Biochemist: The target is the very short patch repair endonuclease from Bacteroidales: MTDKLTPEQRRRCMSSIRSTDTKPEIIVRKFLFSEGFRYRLHTKKLPGSPDIVLAKYKTVIFINGCFWHGHKGCKKAELPQTRTDWWQKKINTNIERDNNNYMQLKALGWHIIIIWECQLKTKVRVSTLTSLSYTLNHLFLINYQTKQ

The starting minibinder is: MSVEELEKELLEKLKNASSLEEAKKIAEEYKKKFAELGAPLFMEFVQKGNKVFYIMQLGPPAPGVVYEIELVKR

Modelled complex:
């Protein structure tokens, strides 16, 4: 893994993520900054307007709400009991739009990472961000080796 | 075999899949292998024409990664 913080630096950065930070974007951005990643926030020029753009690594990150984006197997994505068919159709439309955006981004050569908001809850947050770092370093090495 | 090595093997097999049905079958075969390593595999597939897009998520709580394959008919 390149650009890795020392264990002490990582511990300090993770401790600075306050328990009161409830915005998923802020949690992920603080972590990325602590790991030395350079990013741009919210760009309207890319399909789906990804929440985070790592242009140097040709990588985008979507931070998806579980209900609105239909996170399968997630309790937070369960549909209301009234008018359930209507809600299912609405969520399926969002999923189809998401998939179309991903296809457009893949066609433009982007790597795409999806983080669900439930993965950023306090209990699992550290594990999720650690796995994100691993995933980014893997994708980063591929791009780094092909770019000169 | 490590999770990383198993992931590379899976990605290579999916790259050569000739249909959505074959890709799903390959994924089901690998679910057991990943579960034995403590890294449960979650995948979602979408076919559009001659291409299959899938979101792959390994182990709790890894992020999802989107991949693309172009189907080759035989």
């Amino acid at each position: 893994m390149t650009d890795k913080l020392t264990p002490e630096q990582r511990r300090r950065c993770m401790s600075s993520i306050r328990s009161t930070d409830t915005k998923p974007e802020i949690i992920v951005r603080k972590f990325l900054f602590s790991e030395g990643f350079r990013y741009r926030l919210h760009t309207k020029k890319l399909p789906g307007s990804p929440d985070i753009v790592l242009a140097k690594y040709k990588t985008v990150i979507f931070i998806n709400g579980c209900f609105w984006h239909g996170h399968k197997g997630c309790k937070k994505a369960e549909l209301p009991q009234t008018r359930t068919d209507w809600w299912q159709k609405k969520i399926n439309t969002n999923i189809e739009r998401d998939n179309n955006n991903y296809m457009q981004l893949k066609a433009l050569g982007w790597h795409i990472i999806i983080i669900w908001e439930c993965q950023l809850k306090t209990k699992v947050r550290v594990s999720t961000l650690t796995s994100l770092s691993y995933t980014l370093n893997h994708l980063f090495l591929i791009n780094y080796q092909t770019k000169q | 075999m490590s999770v990383e090595e198993l992931e590379k093997e899976l990605l290579e097999k999916l790259k050569n899949a000739s249909s959505l049905e074959e890709a799903k079958k390959i994924a089901e075969e690998y679910k057991k292998k990943f579960a034995e390593l403590g890294a449960p595999l979650f995948m979602e597939f979408v076919q559009k024409g001659n291409k299959v897009f899938y979101i792959m998520q390994l182990g709790p709580p890894a992020p999802g990664v989107v991949y693309e394959i172009e189907l080759v008919k035989r």

Structural biologist: All the structures and binding outcomes here are computed predictions, with no experimental measurement behind them.

Biochemist: What does Glu68→Pro do to the binder?

Structural biologist: It is predicted to impair binding, so the starting design stays. Glu68, on the binder's third strand, rests against target Lys106, while the proline version has no reliable placement. Losing the negative charge beside that lysine may matter, and proline also suits strands poorly.

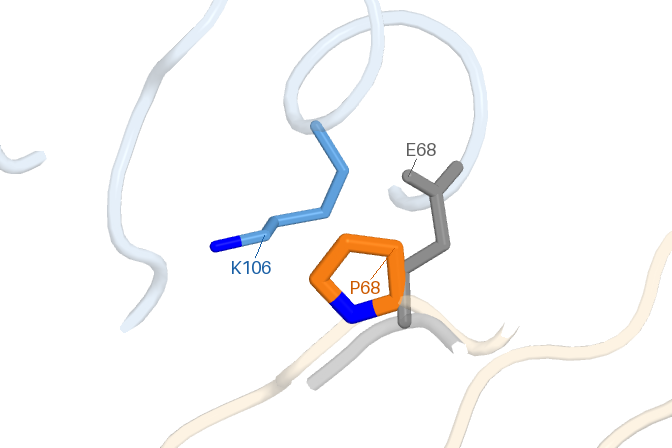
Glu68→Pro near target Lys106, with the old side chain gray, the new one orange and the target blue. Dashes in these pictures mark polar contacts in a single prediction; the text follows the consensus of the predictions, so the two can differ.

Biochemist: What about Pro63→Gln?

Structural biologist: That is expected to reduce affinity greatly, and is dropped. The binder's loop proline nestles against target Ile113, Ser131 and Leu132. With glutamine the complex becomes uncertain, perhaps because a polar amide suits this largely greasy patch badly.

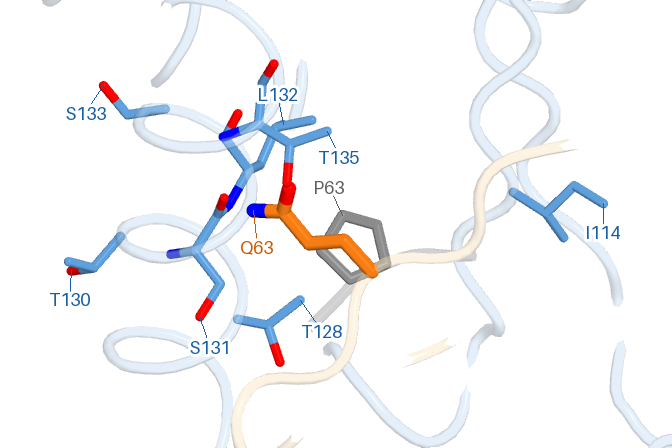
Pro63→Gln, laid onto the earlier design's pose, near target Ser131, Leu132 and Thr135.

Biochemist: And Glu4→Asp together with Glu44→Val?

Structural biologist: The calculation strongly disfavors the pair, so both glutamates remain. Glu4, in the binder's first helix, hydrogen-bonds to target Tyr134, and Glu44, on its first strand, touches target Lys72. The edits shorten one side chain and remove the other's charge, but no dependable structure emerges, and neither can be blamed individually.

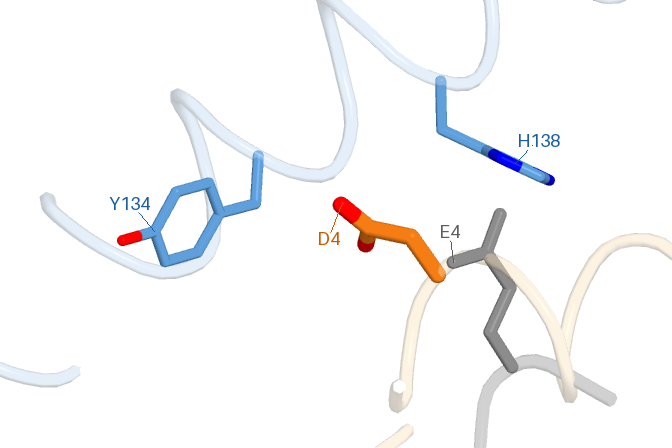
Glu4→Asp with target Tyr134 and His138.

Biochemist: How does Phe53→Arg fare?

Structural biologist: It is far inferior by the score and is discarded. Phe53, on the binder's second strand, lies against target Met103 and Lys106. The arginine design cannot be placed with confidence; plausibly it sacrifices hydrophobic packing while bringing positive charge near the lysine.

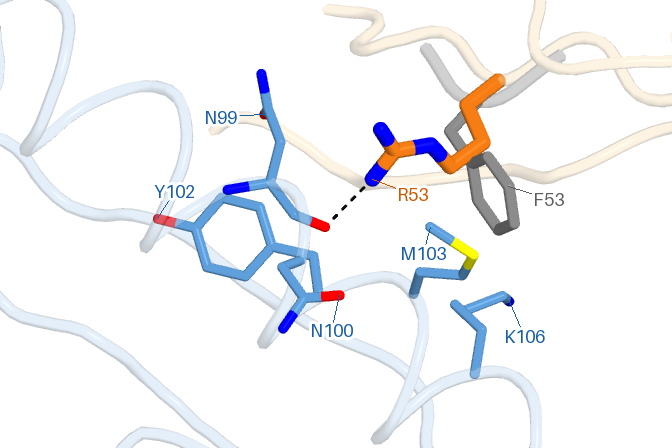
Phe53→Arg with target Tyr102, Met103 and Lys106.

Biochemist: What happens with Val65→Gln?

Structural biologist: It is predicted to diminish binding sharply, so valine stays. This third-strand binder residue only grazes target Ile112 and Thr135, and the variant has no trustworthy bound arrangement. Such light contacts do not explain so large a loss.

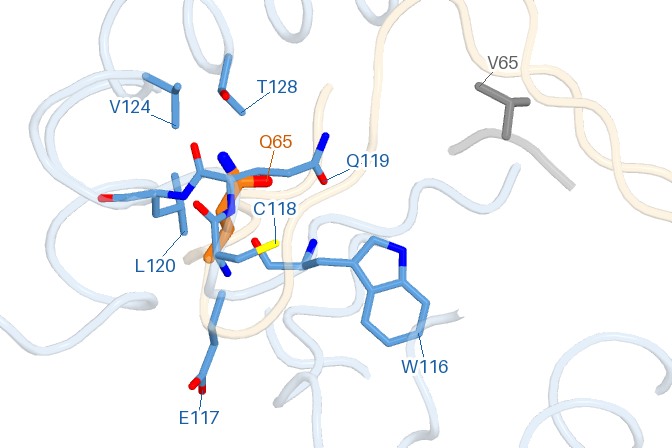
Val65→Gln, laid onto the earlier design's pose, near target Trp116, Gln119 and Thr128.

Biochemist: And Glu68→Lys?

Structural biologist: This edit is expected to reduce affinity greatly and is not kept. The binder's contact with target Lys106 gives way to an uncertain complex. Repulsion between the lysines would fit the pattern that reversing the charge costs more than removing it with proline.

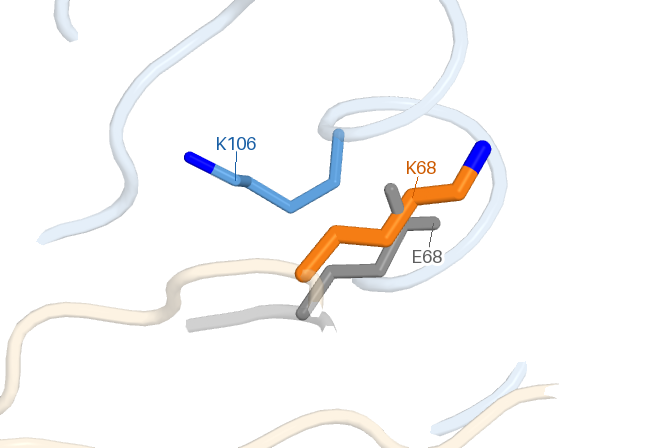
Glu68→Lys beside target Lys106.

Biochemist: What about Phe53→Tyr with Val66→Ile?

Structural biologist: Predicted binding is essentially unchanged, so the start remains the best design so far. Binder Tyr53 still meets target Met103 and Lys106. On the third strand, Ile66, like valine, contacts target Tyr102, Lys106, Ile112 and Ile114, and shares a backbone hydrogen bond with Ile112. Similar side chains seem tolerated, although binder Glu4 loses its hydrogen bond to target Tyr134.

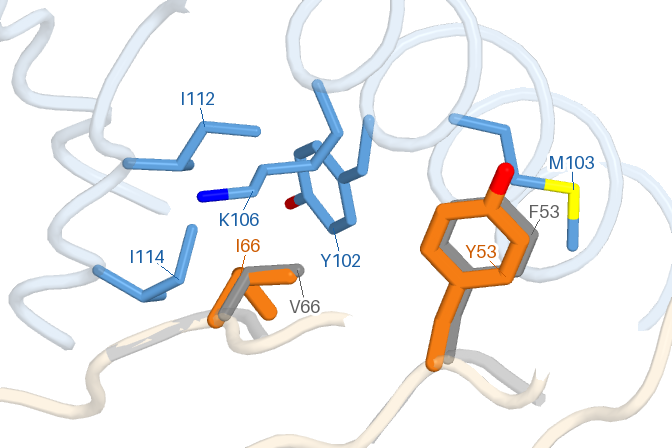
Phe53→Tyr and Val66→Ile with target Tyr102, Met103, Lys106, Ile112 and Ile114.

Biochemist: How does Gly64→Ile turn out?

Structural biologist: The calculation strongly disfavors it, so glycine stays. Gly64, on the binder's third strand, hydrogen-bonds backbone to backbone with target Ile114, whereas the isoleucine design finds no reliable position on the target. A bulky, branched side chain may lack room where the two backbones meet.

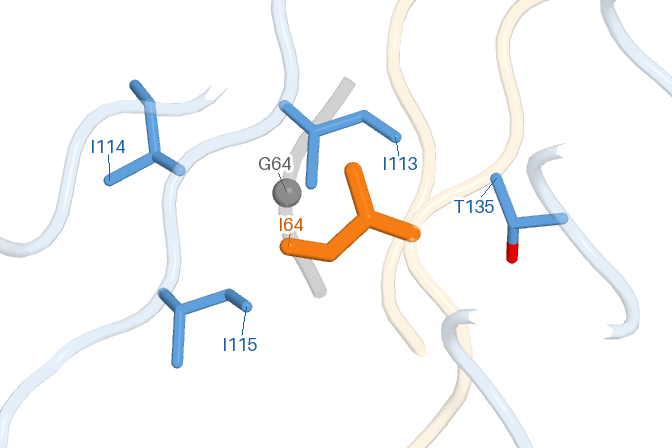
Gly64→Ile with target Ile113, Ile114, Ile115 and Thr135.

Biochemist: What does Val46→Leu do?

Structural biologist: It is about level by the score and is not adopted. On the binder's first strand, valine touches target Asn99 and Met103, whereas leucine touches only Asn99. The longer hydrophobic side chain apparently fits without adding anything.

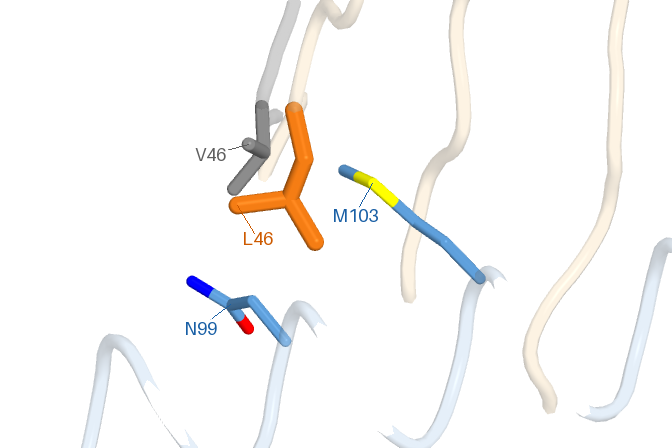
Val46→Leu with target Asn99 and Met103.

Biochemist: And Lys48→Leu?

Structural biologist: Expected affinity stays about the same, and lysine remains. Either residue on the binder's first strand leans on target Met103, which suggests that the hydrocarbon portion matters more than the charge. Meanwhile, binder Val46 loses touch with that methionine.

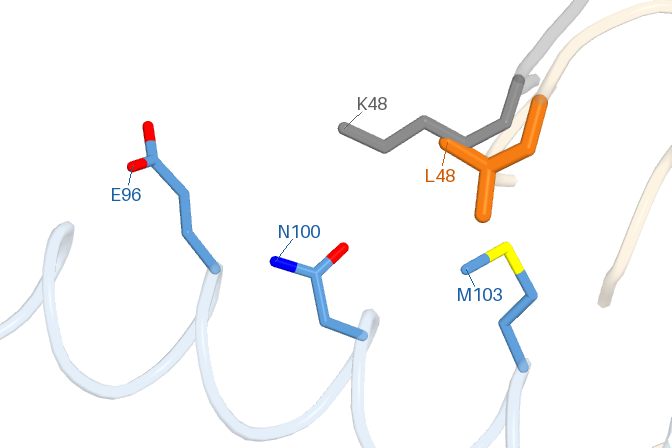
Lys48→Leu with target Glu96, Asn100 and Met103.

Biochemist: How about Asn16→Gln with Val66→Phe?

Structural biologist: Together they are predicted to improve binding, making this the best design so far. Binder position 16, in the first helix, makes no consistent target contact either way. Phe66 keeps target Tyr102, Lys106 and Ile112, including the backbone bond, and trades Ile114 for Met103. Binder Pro61 and Pro63 gain target Val124 and Thr128 respectively, while binder Phe53 loses target Lys106. The ring may cover this nonpolar surface better, but the edits' effects are not separated.

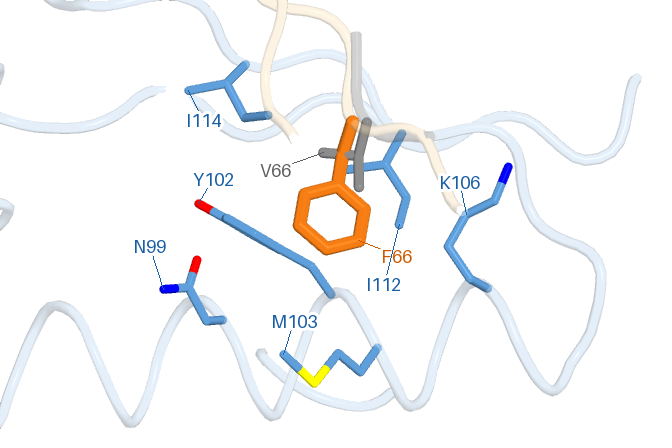
Val66→Phe with target Tyr102, Met103, Lys106, Ile112 and Ile114.

Biochemist: On that background, what does Pro61→Gly do?

Structural biologist: It is expected to enhance affinity and is carried forward. The binder's loop proline sits against target Gln119, Val124 and Ser127; glycine instead hydrogen-bonds to Ser127 through its backbone, and the backbone of binder Pro60 now bonds to target Gln119. Added flexibility may let the loop reach these partners. Binder Pro63 and Glu68 lose contact with target Thr128 and Lys106 respectively.

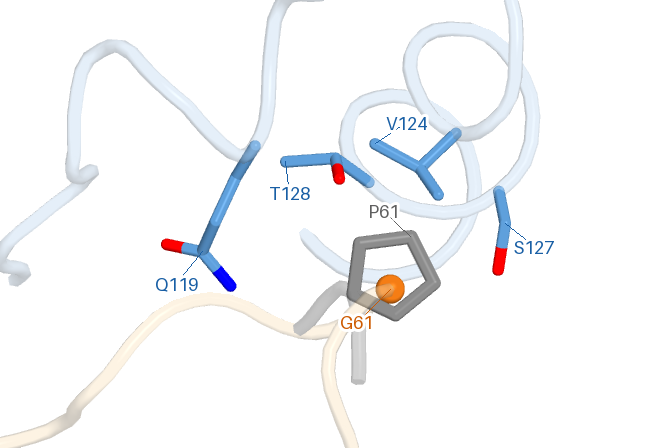
Pro61→Gly with target Gln119, Val124, Ser127 and Thr128.

Biochemist: What about Gly64→Ala with Phe66→Val?

Structural biologist: That design is far inferior by the score, and neither edit is kept. Ala64, on the binder's third strand, retains glycine's backbone hydrogen bond with target Ile114. Val66 regains target Ile114 but loses Met103 and Lys106, while binder Phe53 picks up target Lys106 and binder Ile55 picks up target Tyr102. The added methyl, the missing ring or both could be responsible.

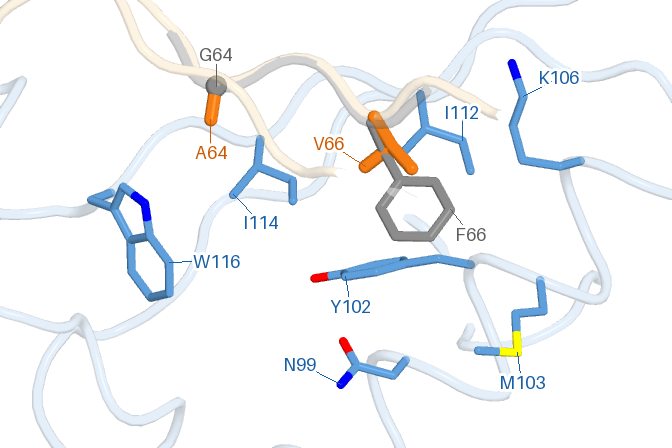
Gly64→Ala and Phe66→Val with target Tyr102, Met103, Lys106, Ile112 and Ile114.

Biochemist: And Phe53→Lys?

Structural biologist: It is predicted to impair binding severely, so phenylalanine stays. The binder's ring rests on target Met103, and with lysine no convincing complex appears. As with arginine, a flexible, positively charged side chain seems a poor substitute for an aromatic one.

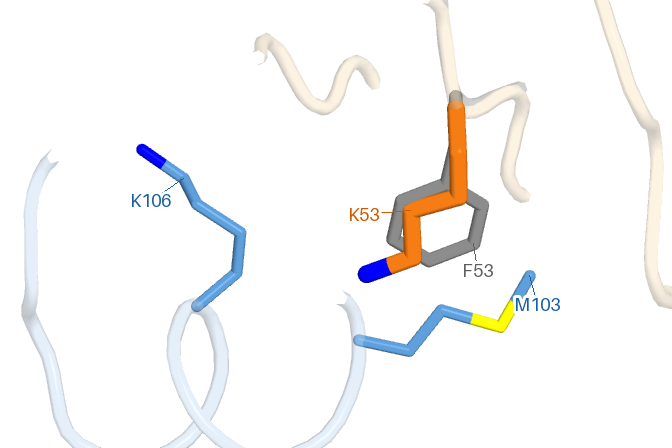
Phe53→Lys, laid onto the earlier design's pose, near target Met103 and Lys106.

Biochemist: How does Lys48→Gly with Phe66→Trp fare?

Structural biologist: The pair is heavily disfavored by the calculation and set aside. Both original binder residues touch target Met103, with Phe66 also reaching Tyr102, Lys106 and Ile112; the variant's placement is uncertain. Glycine might loosen the first strand, or tryptophan might be too bulky.

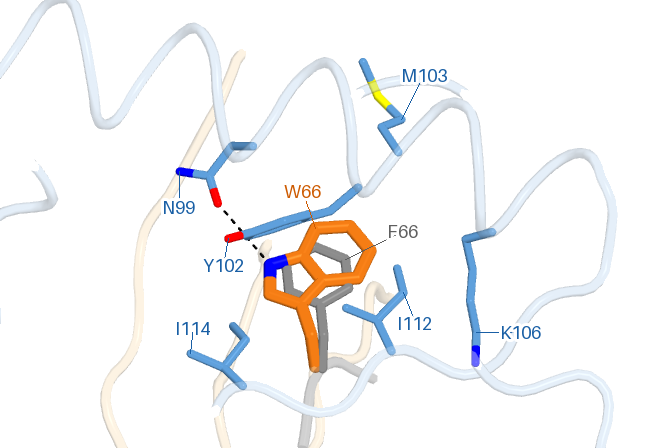
Phe66→Trp with target Tyr102, Met103, Lys106 and Ile112.

Biochemist: What happens with Pro63→Val?

Structural biologist: It is predicted to boost binding and is kept. Like proline, the binder's valine fits against target Ile113, Ile115, Ser131 and Leu132, and it adds a backbone hydrogen bond to Ser131. It probably frees the loop backbone while preserving the compact, nonpolar character that glutamine lacks.

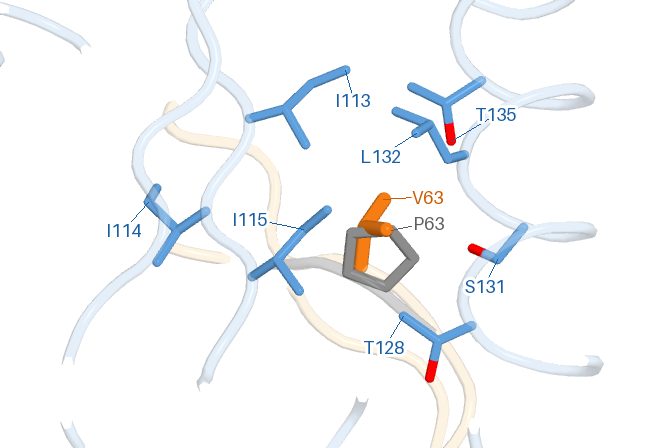
Pro63→Val with target Ile113, Ile115, Ser131 and Leu132.

Biochemist: Which design is best overall?

Structural biologist: The one carrying Asn16→Gln, Pro61→Gly, Pro63→Val and Val66→Phe, which is far superior to the start by the score and has a confidently predicted interface: MSVEELEKELLEKLKQASSLEEAKKIAEEYKKKFAELGAPLFMEFVQKGNKVFYIMQLGPGAVGVFYEIELVKR

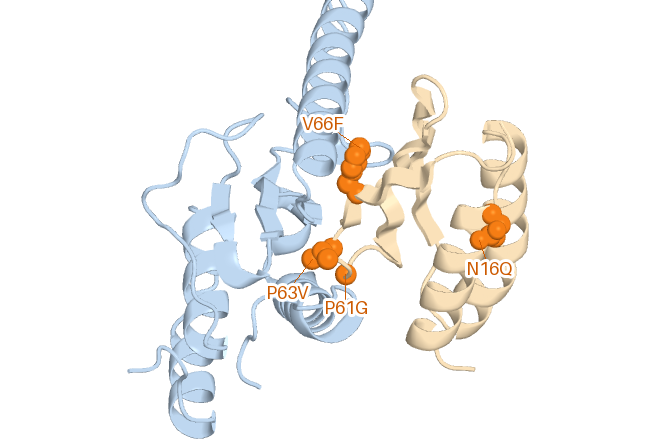
The whole final complex, with the target pale blue, the binder pale orange and side chains that differ from the start as orange spheres.

Biochemist: So what does this target want from a binder?

Structural biologist: The predictions favor backbone pairing surrounded by hydrophobic packing. Binder Gly64 and Phe66 pair with the target strand at Ile114 and Ile112, with binder Ile55 also resting on Ile114. Binder Val46, Lys48, Phe53 and Phe66 gather around Met103 on a target helix. The calculation prefers an aromatic at 53 and tolerates leucine at 46 or 48; phenylalanine looks suitable at 66, though that position never changes alone.

In the binder's loop, it favors glycine at 61 and a compact hydrophobic residue at 63, with backbone hydrogen bonds to target Gln119, Ser127, Thr128 and Ser131.

The predictions argue against positive charge at binder positions 53 and 68, proline at 68, glutamine at 63 or 65, and replacing Glu4 and Glu44 together with aspartate and valine. They also disfavor bulk at Gly64, where the backbones meet.